# Side-chain recognition between a minibinder and a MarR family regulator

The target was a DNA-binding MarR family transcriptional regulator.

Target sequence: MMRDEQEPAAASPETGVSAPGYSLDASAGHMLRRAHQRYQSMFQECAAGLGLTGPQFAALLRLSEMGRVTQNHLGRLAAMDSATVQGVVRRLVDRGLVQATADPQDRRIRILTITEAGAELLRAAQKAGRRANDSVLAPLSAVERRQLLAMLRRVAEG

Starting minibinder: MSEAERLASEIKREIRERLQELYDASDRMSPGERKEAGEIFQPLVDLLYRVSKAQERARRESRQ

In silico complex, binder last:
């Protein structure tokens, strides 16, 4: 028998159609990852030349909507862990798109606002984001797009 | 308001007008043209920020 790298024998006997224990194409986690990767790629194409990543765009958008937020609150609003939001905020501050100040009552807390320059770049990025969203969802009808968003919201809110 | 501060404000207004022109024109551009427009848009945004910082610094120095 010349099968040195064979996986351990599956529970599926030779006599039947395979009885998979777990299929990646049936896995919500895997399919969500693939869909998100495609969105990220479309955003990068549509926003080419603007020098913003998807996470940076999401952060700017939330700041524009909320006005003043703490860095931790921004992380929650943009679905980022604390290390990711720290790096995103640092890059946005370095480019002059976001202003950070210390909370007077707790200097470990950073309060963030969008700058005039940040708002101008955000306007251009919003057009790119709309194009990327349309490109990702192009295989779906208008009804299917609404259904997908509703289901994703239910899944995300739990 | 000093002459330098007034000129800085005029420069910022001119930058915003050019940004608006690029923004408005982008709907008529191909993807390749939008990439080129973005490469122009970015340095104008940076310049807007830098003029704002210079203006801020000049105000602080004149108050001393």
């Amino acid at each position: 028998m010349m099968r040195d790298e064979q996986e351990p024998a599956a529970a599926s006997p030779e006599t039947g159609v395979s009885a998979p224990g777990y299929s990646l194409d049936a896995s919500a986690g895997h399919m969500l990852r693939r869909a998100h990767q495609r969105y990220q790629s479309m955003f990068q194409e549509c926003a080419a030349g603007l020098g913003l990543t998807g996470p940076q765009f999401a952060a700017l958008l939330r700041l524009s909507e909320m006005g003043r937020v703490t860095q931790n609150h921004l992380g929650r609003l943009a679905a980022m862990d604390s290390a990711t939001v720290q790096g995103v905020v640092r890059r946005l501050v370095d480019r002059g798109l976001v202003q950070a100040t210390a909370d007077p009552q707790d200097r470990r807390i950073r309060i963030l606002t969008i700058t005039e320059a940040g708002a101008e770049l955000l306007r251009a990025a919003q057009k790119a984001g709309r194009r990327a969203n349309d490109s990702v969802l192009a295989p779906l009808s208008a009804v299917e797009r609404r259904q997908l968003l509703a289901m994703l919201r239910r899944v995300a809110e739990g | 308001m000093s002459e330098a501060e007034r000129l800085a404000s005029e420069i910022k207004r001119e930058i915003r007008e050019r940004l608006q022109e690029l923004y408005d024109a982008s709907d008529r551009m191909s993807p390749g043209e939008r990439k080129e427009a973005g490469e122009i848009f970015q340095p104008l945004v940076d310049l807007l920020y830098r003029v704002s910082k210079a203006q801020e610094r000049a105000r602080r120095e004149s108050r001393q």

All structures and binding effects described here were computed, and none was measured.

## The acidic patch and the hydrophobic center

The first trial, R16K in the binder's first helix, was predicted to improve binding. Arginine had formed a salt bridge with target E116, and lysine kept that bridge while also resting against the glutamate. The slimmer side chain may have fitted more closely without giving up its positive charge. This variant became the current lead.

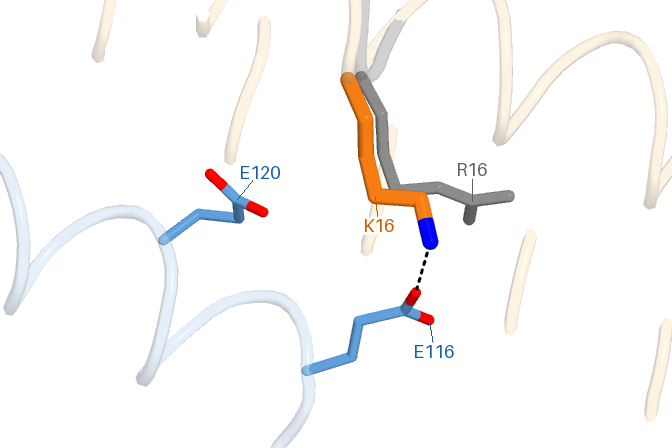
R16K beside target E116 and E120, with the old side chain in gray, the new one in orange and target residues in blue. The close-ups each come from a single predicted structure, whose polar contacts are dashed; the text follows the consensus of the predictions, so the two can differ.

With L19I and F41W together, predicted binding was greatly reduced. Binder L19 had lain against target E120, while F41, on the second helix, had nestled among target L50, E120, L121 and A124. The variant could not be placed reliably on the target, so its contacts were unknown. A larger ring may have crowded this mostly hydrophobic site, or isoleucine's branching may have suited the helix less well.

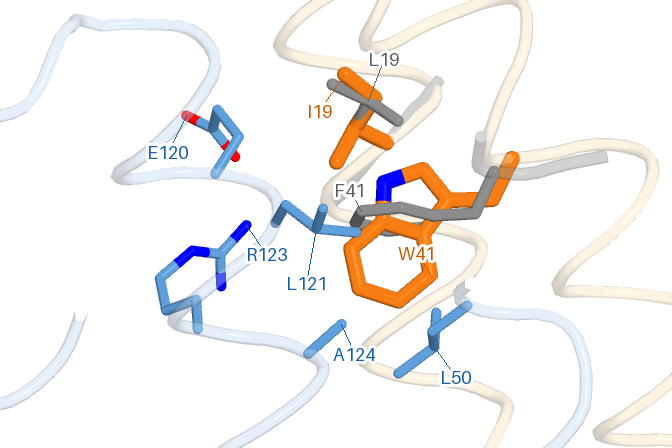
F41W and L19I laid onto the earlier design's pose, near target L50, E120, L121, R123 and A124.

The modelled interaction got stronger with P43Q and D46W, both in the second helix. Neither original residue had held a steady contact, and Q43 made none either, but W46 settled against target R95. Nearby, binder E39 took up contact with target G49 as Q42 drew back from it. A broad aromatic ring is a good partner for arginine, and removing a proline can steady a helix, so either replacement could have helped. Both were carried into the current lead.

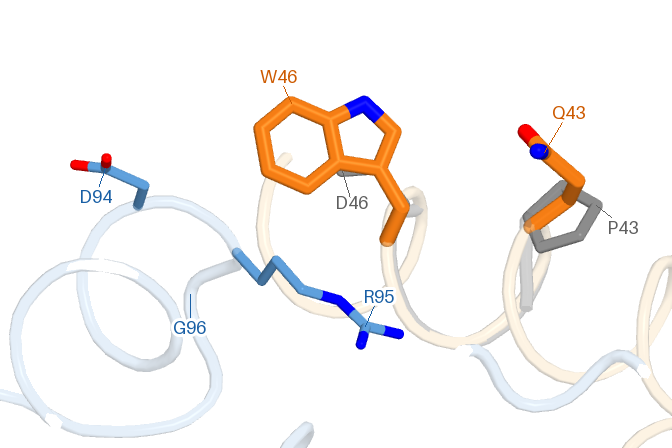
D46W and P43Q with target D94, R95 and G96.

## The basic face around K127 and neighboring sites

Y23W, in the first helix, was predicted to weaken binding. Tyrosine had lain across target R123, A124 and K127, with a backbone hydrogen bond to K127. Tryptophan kept the A124 and K127 contacts, reached target L50 and hydrogen-bonded to the A124 backbone, but left R123. Binder S26 also lost its hydrogen bond to K127, and binder R34 no longer leaned on target R131. The larger ring seemed to gain its contacts at its neighbors' expense, and it was not kept.

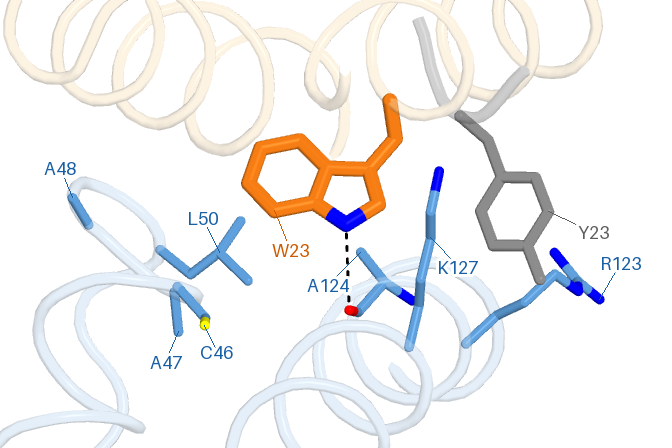
Y23W among target L50, R123, A124 and K127.

The next trial paired Q20M with F41H, and the modelled interaction got much weaker. Methionine touched target R123 but could not reproduce the hydrogen bond made by Q20. Histidine stayed against target L50, L121 and A124 while losing E120. A smaller, more polar ring plausibly made a poorer partner for the leucines, although the cost could not be divided between the replacements.

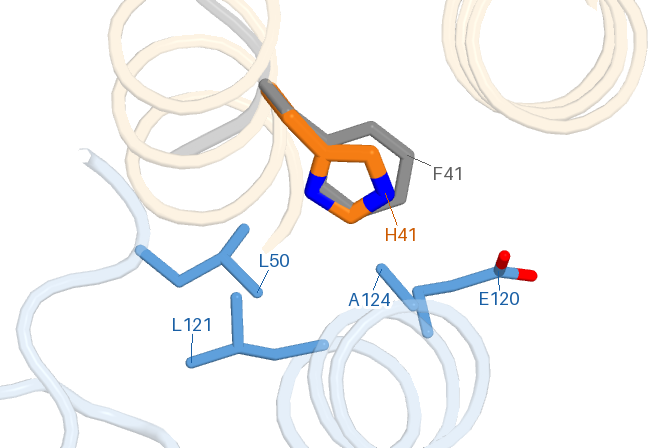
F41H with target L50, E120, L121 and A124.

Y23H with S26G was predicted to impair binding severely. Histidine preserved tyrosine's contacts with target A124 and K127, including the backbone hydrogen bond, but no longer covered R123. Glycine gave up serine's hydrogen bond to K127 and only grazed target R131. Besides thinning the interface, the pair may have loosened the first helix, since glycine makes a backbone more flexible.

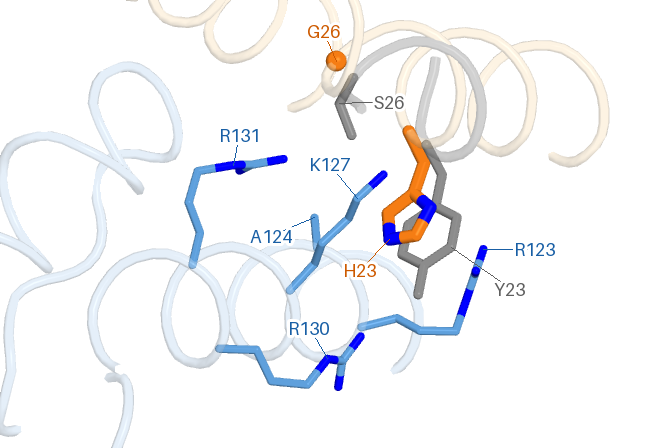
Y23H and S26G facing target R123, A124, K127 and R131.

Predicted binding was reduced by R34E and K35Y in the second helix. Binder R34 had rested against target R131 despite their like charges, and glutamate turned that encounter into a salt bridge. Y35 extended lysine's contact with target A48 to G49. However, binder D27 lost its own bridge to R131, and binder E39 left G49. The new residues may simply have taken over partners that were already engaged, so an attractive charge pairing did not guarantee a net gain.

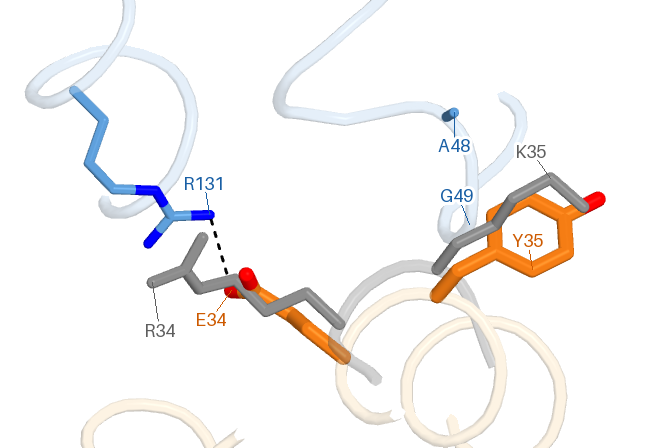
K35Y and R34E near target A48, G49 and R131.

Combining K16N and L19A was predicted to weaken binding sharply. In the current lead, K16 paired with target E116 and L19 covered target E120. No dependable arrangement emerged for the variant. Asparagine lacks lysine's charge and reach, and alanine offers little of leucine's surface, so the first helix probably lost much of its hold on these glutamates.

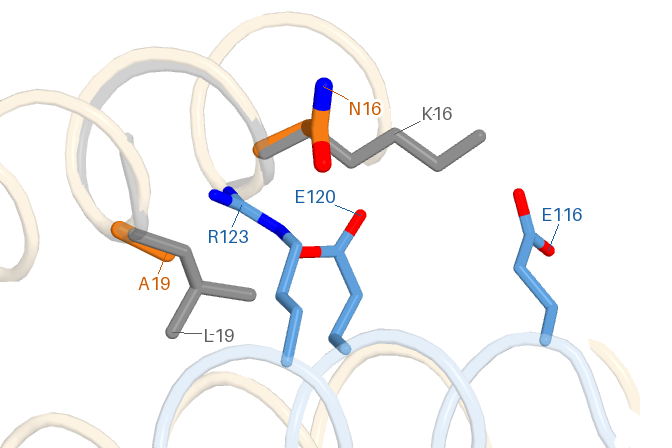
K16N and L19A superimposed on the earlier design's pose, with target E116, E120 and R123.

With Y23K alone, the modelled interaction got weaker. Lysine still touched target A124 and K127, but tyrosine's contact with R123 and its backbone hydrogen bond to K127 disappeared. So did the hydrogen bond from binder Q20 to R123 and the close contact between binder R34 and target R131. A flexible, positive chain was probably a poor substitute for a flat ring on a surface already rich in positive charge.

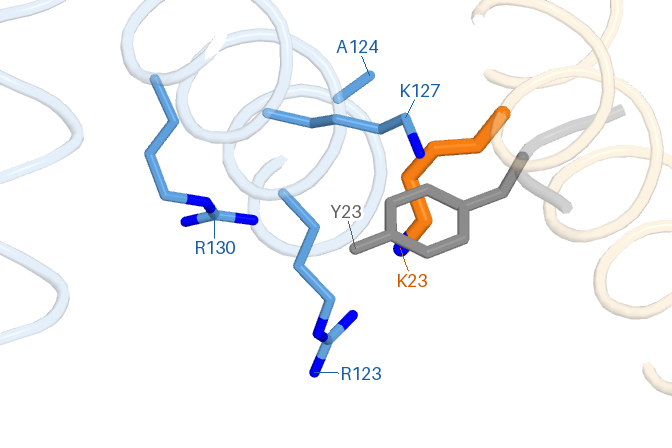
Y23K beside target R123, A124, K127 and R130.

When Y23W returned alongside Q20H, predicted binding was essentially unchanged. Tryptophan made the same contacts as before, again with losses at binder S26 and R34. Histidine exchanged glutamine's hydrogen bond to target R123 for one to target E120, while still lying against R123, and binder K16 also reached E120. Because Y23W alone had been unfavorable, H20 appeared to compensate for it in this setting. The current lead stayed as it was.

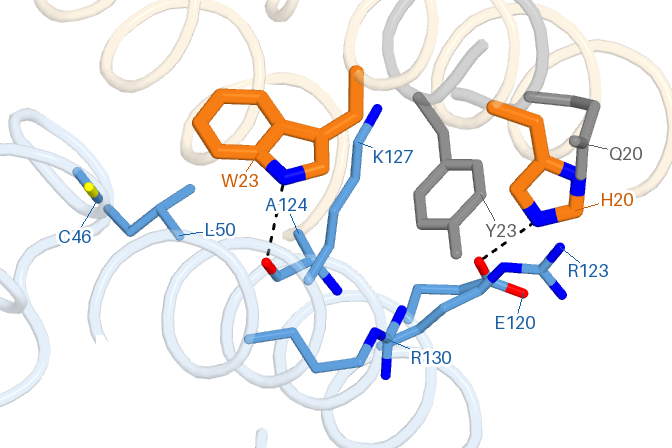
Y23W and Q20H with target L50, E120, R123, A124 and K127.

## The G49 loop and the flanking helical contacts

G38R and E39R, adjacent in the second helix, were predicted to impair binding greatly. Binder G38 had only skimmed the target loop of A48, G49 and L50. R38 pressed against G49 and L50 and hydrogen-bonded to the backbone of target C46, whereas R39 kept little of glutamate's contact with G49. Meanwhile binder F41 lost target L50, and binder K16 lay less closely against target E116. A long side chain in place of glycine may have wedged the surfaces apart.

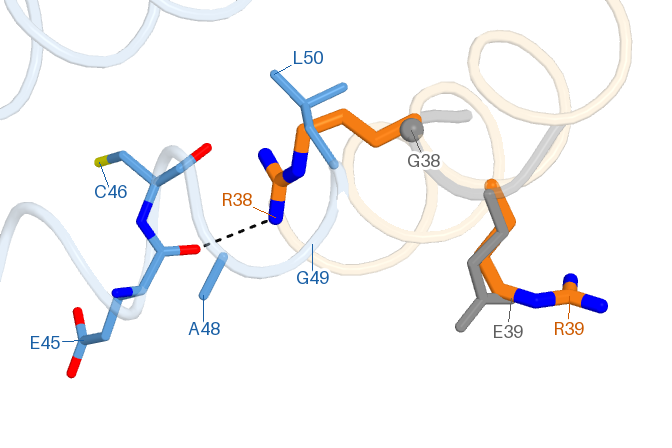
G38R and E39R along target C46, A48, G49 and L50.

Predicted binding fell steeply with K12F and Q20M in the first helix. K12 had formed a salt bridge with target E116, and Q20 a hydrogen bond with target R123. The way this variant would sit on the target remained uncertain. Neither nonpolar side chain could have supplied the original interaction, which offered a likely explanation without showing which loss mattered more.

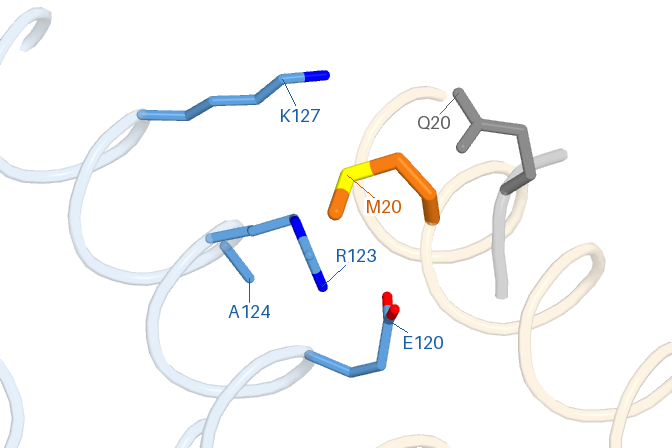
Q20M near target E120, R123, A124 and K127.

E39R with R50K was predicted to strengthen binding. Like glutamate, R39 rested against target G49, but it added a hydrogen bond between their backbones. Binder position 50 had no steady target contact before or after. The new bond suggested a closer fit to the loop rather than a charge pairing, though a contribution from K50 could not be excluded. The result also pointed to G38R as the likelier problem in the earlier arginine pair. E39R and R50K both joined the current lead.

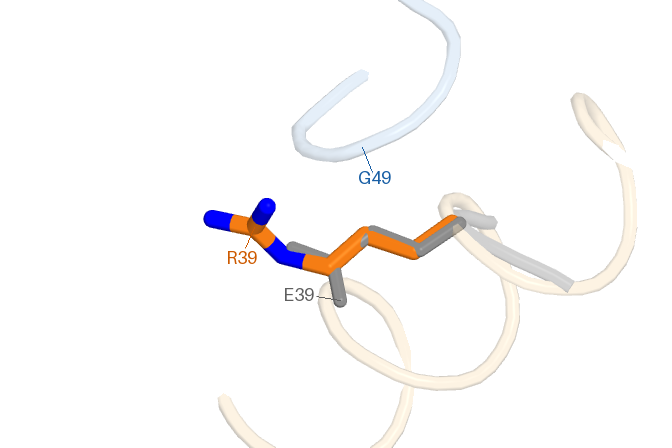
E39R next to target G49.

The modelled interaction became far weaker with Q42A and A58L. Binder Q42 had hydrogen-bonded to target R95 and to the backbone of target G49 while lying against target L50. Alanine merely brushed G49 and L50, the binder shifted, and R39 lost its backbone bond to G49. Binder position 58 made no lasting contact as either residue, which directed suspicion toward the missing glutamine.

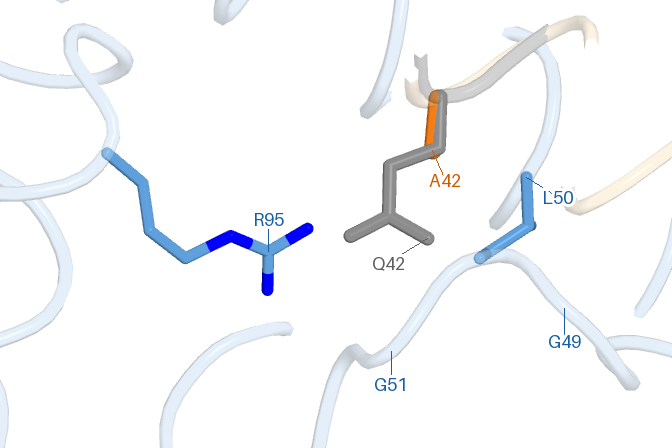
Q42A with target G49, L50, G51 and R95.

Q42A by itself was also predicted to weaken binding greatly. Alanine held no steady contact, and the binder again moved, separating its F41 from target E120 and its W46 from target R95. This trial showed that losing glutamine was sufficient for a large predicted cost. Its amide, able both to donate and to accept hydrogen bonds, apparently held the second helix in register between the loop and R95.

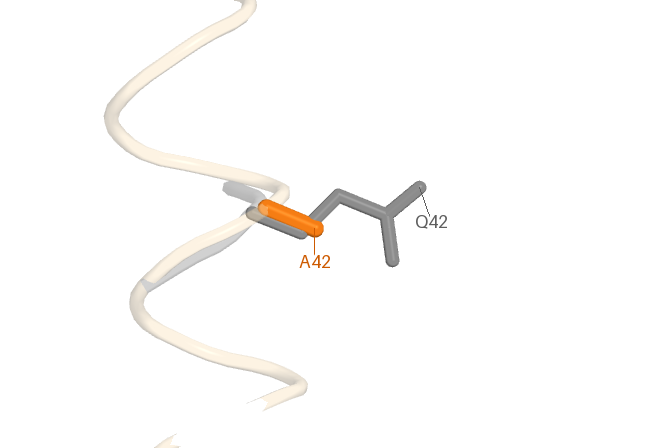
Q42A with the earlier binder laid onto the new pose, where no target residue was close enough to draw.

When Q42A was combined with V45A, predicted binding was again much reduced. Binder V45 had supplied hydrophobic contact with target A117 and L121, one helical turn from Q42. With both side chains shortened, no trustworthy binding geometry was found. Since Q42A was already so costly alone, the trial said little about valine's own importance.

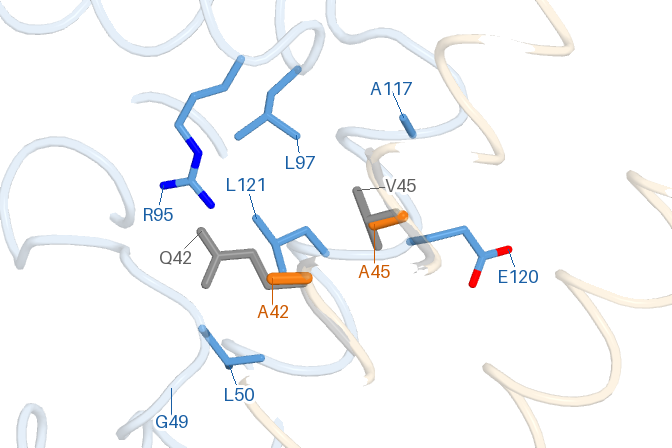
Q42A and V45A laid onto the earlier design's pose, near target G49, L50, R95, A117 and L121.

F41V with A54E was predicted to impair binding. Valine retained only target L50 from phenylalanine's contacts, losing E120, L121 and A124, while binder position 54 remained without a steady partner. Binder V45 reached E120 and binder S26 gained a hydrogen bond to target R131, but these adjustments apparently did not make up for the missing ring. An indirect effect of E54 remained possible, and neither replacement was kept.

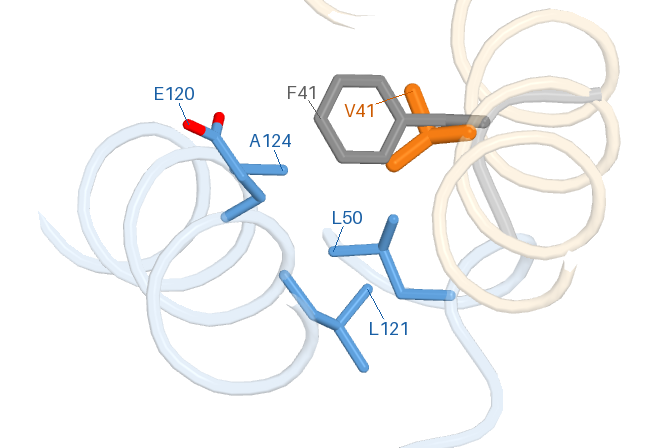
F41V among target L50, E120, L121 and A124.

## The interface as a whole

The best design carried R16K, E39R, P43Q, D46W and R50K. Its predicted binding was greatly improved over the start, and its interface was modelled with confidence.

Final minibinder: MSEAERLASEIKREIKERLQELYDASDRMSPGERKEAGRIFQQLVWLLYKVSKAQERARRESRQ

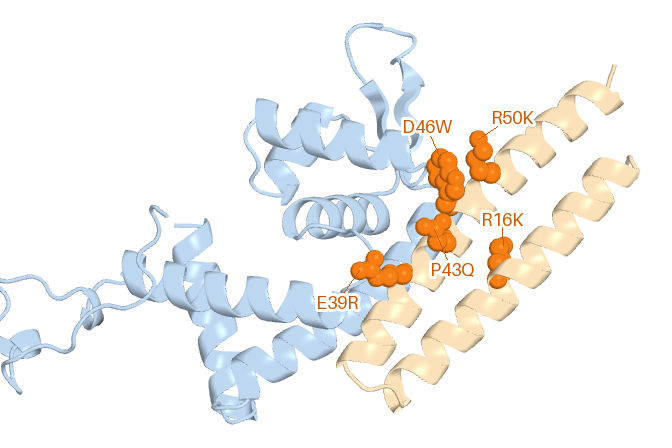
The final complex, with the target in pale blue, the binder in pale orange and side chains that differ from the start as orange spheres.

Along the first helix, the predictions favored matching the target's changing charge. Lysines at binder positions 12 and 16 met target E116, L19 covered target E120, and a polar residue at position 20 engaged target R123. Tyrosine at position 23 lay across target R123, A124 and K127, and in the final model also hydrogen-bonded to target R130. It fared better than tryptophan or lysine introduced alone. Binder S26 and D27 supplied polar and acidic partners for target K127, with D27 also bridging to R131.

On the second helix, the predictions favored phenylalanine at position 41 and glutamine at position 42, with the clearest evidence for glutamine. Binder V45 extended the hydrophobic contact, and W46 and Y49 covered target R95 and G96. Glycine at position 38 and arginine at position 39 suited a close approach to the target's G49 loop.

The predictions argued against shortening Q42 or placing positive charge at position 23. Less directly, because the replacements came in pairs, they disfavored bulk at position 38, a change of size at position 41, and removal of the charged or polar groups at positions 12, 16, 20 and 26. New contacts tended to be favored when the established ones around them survived.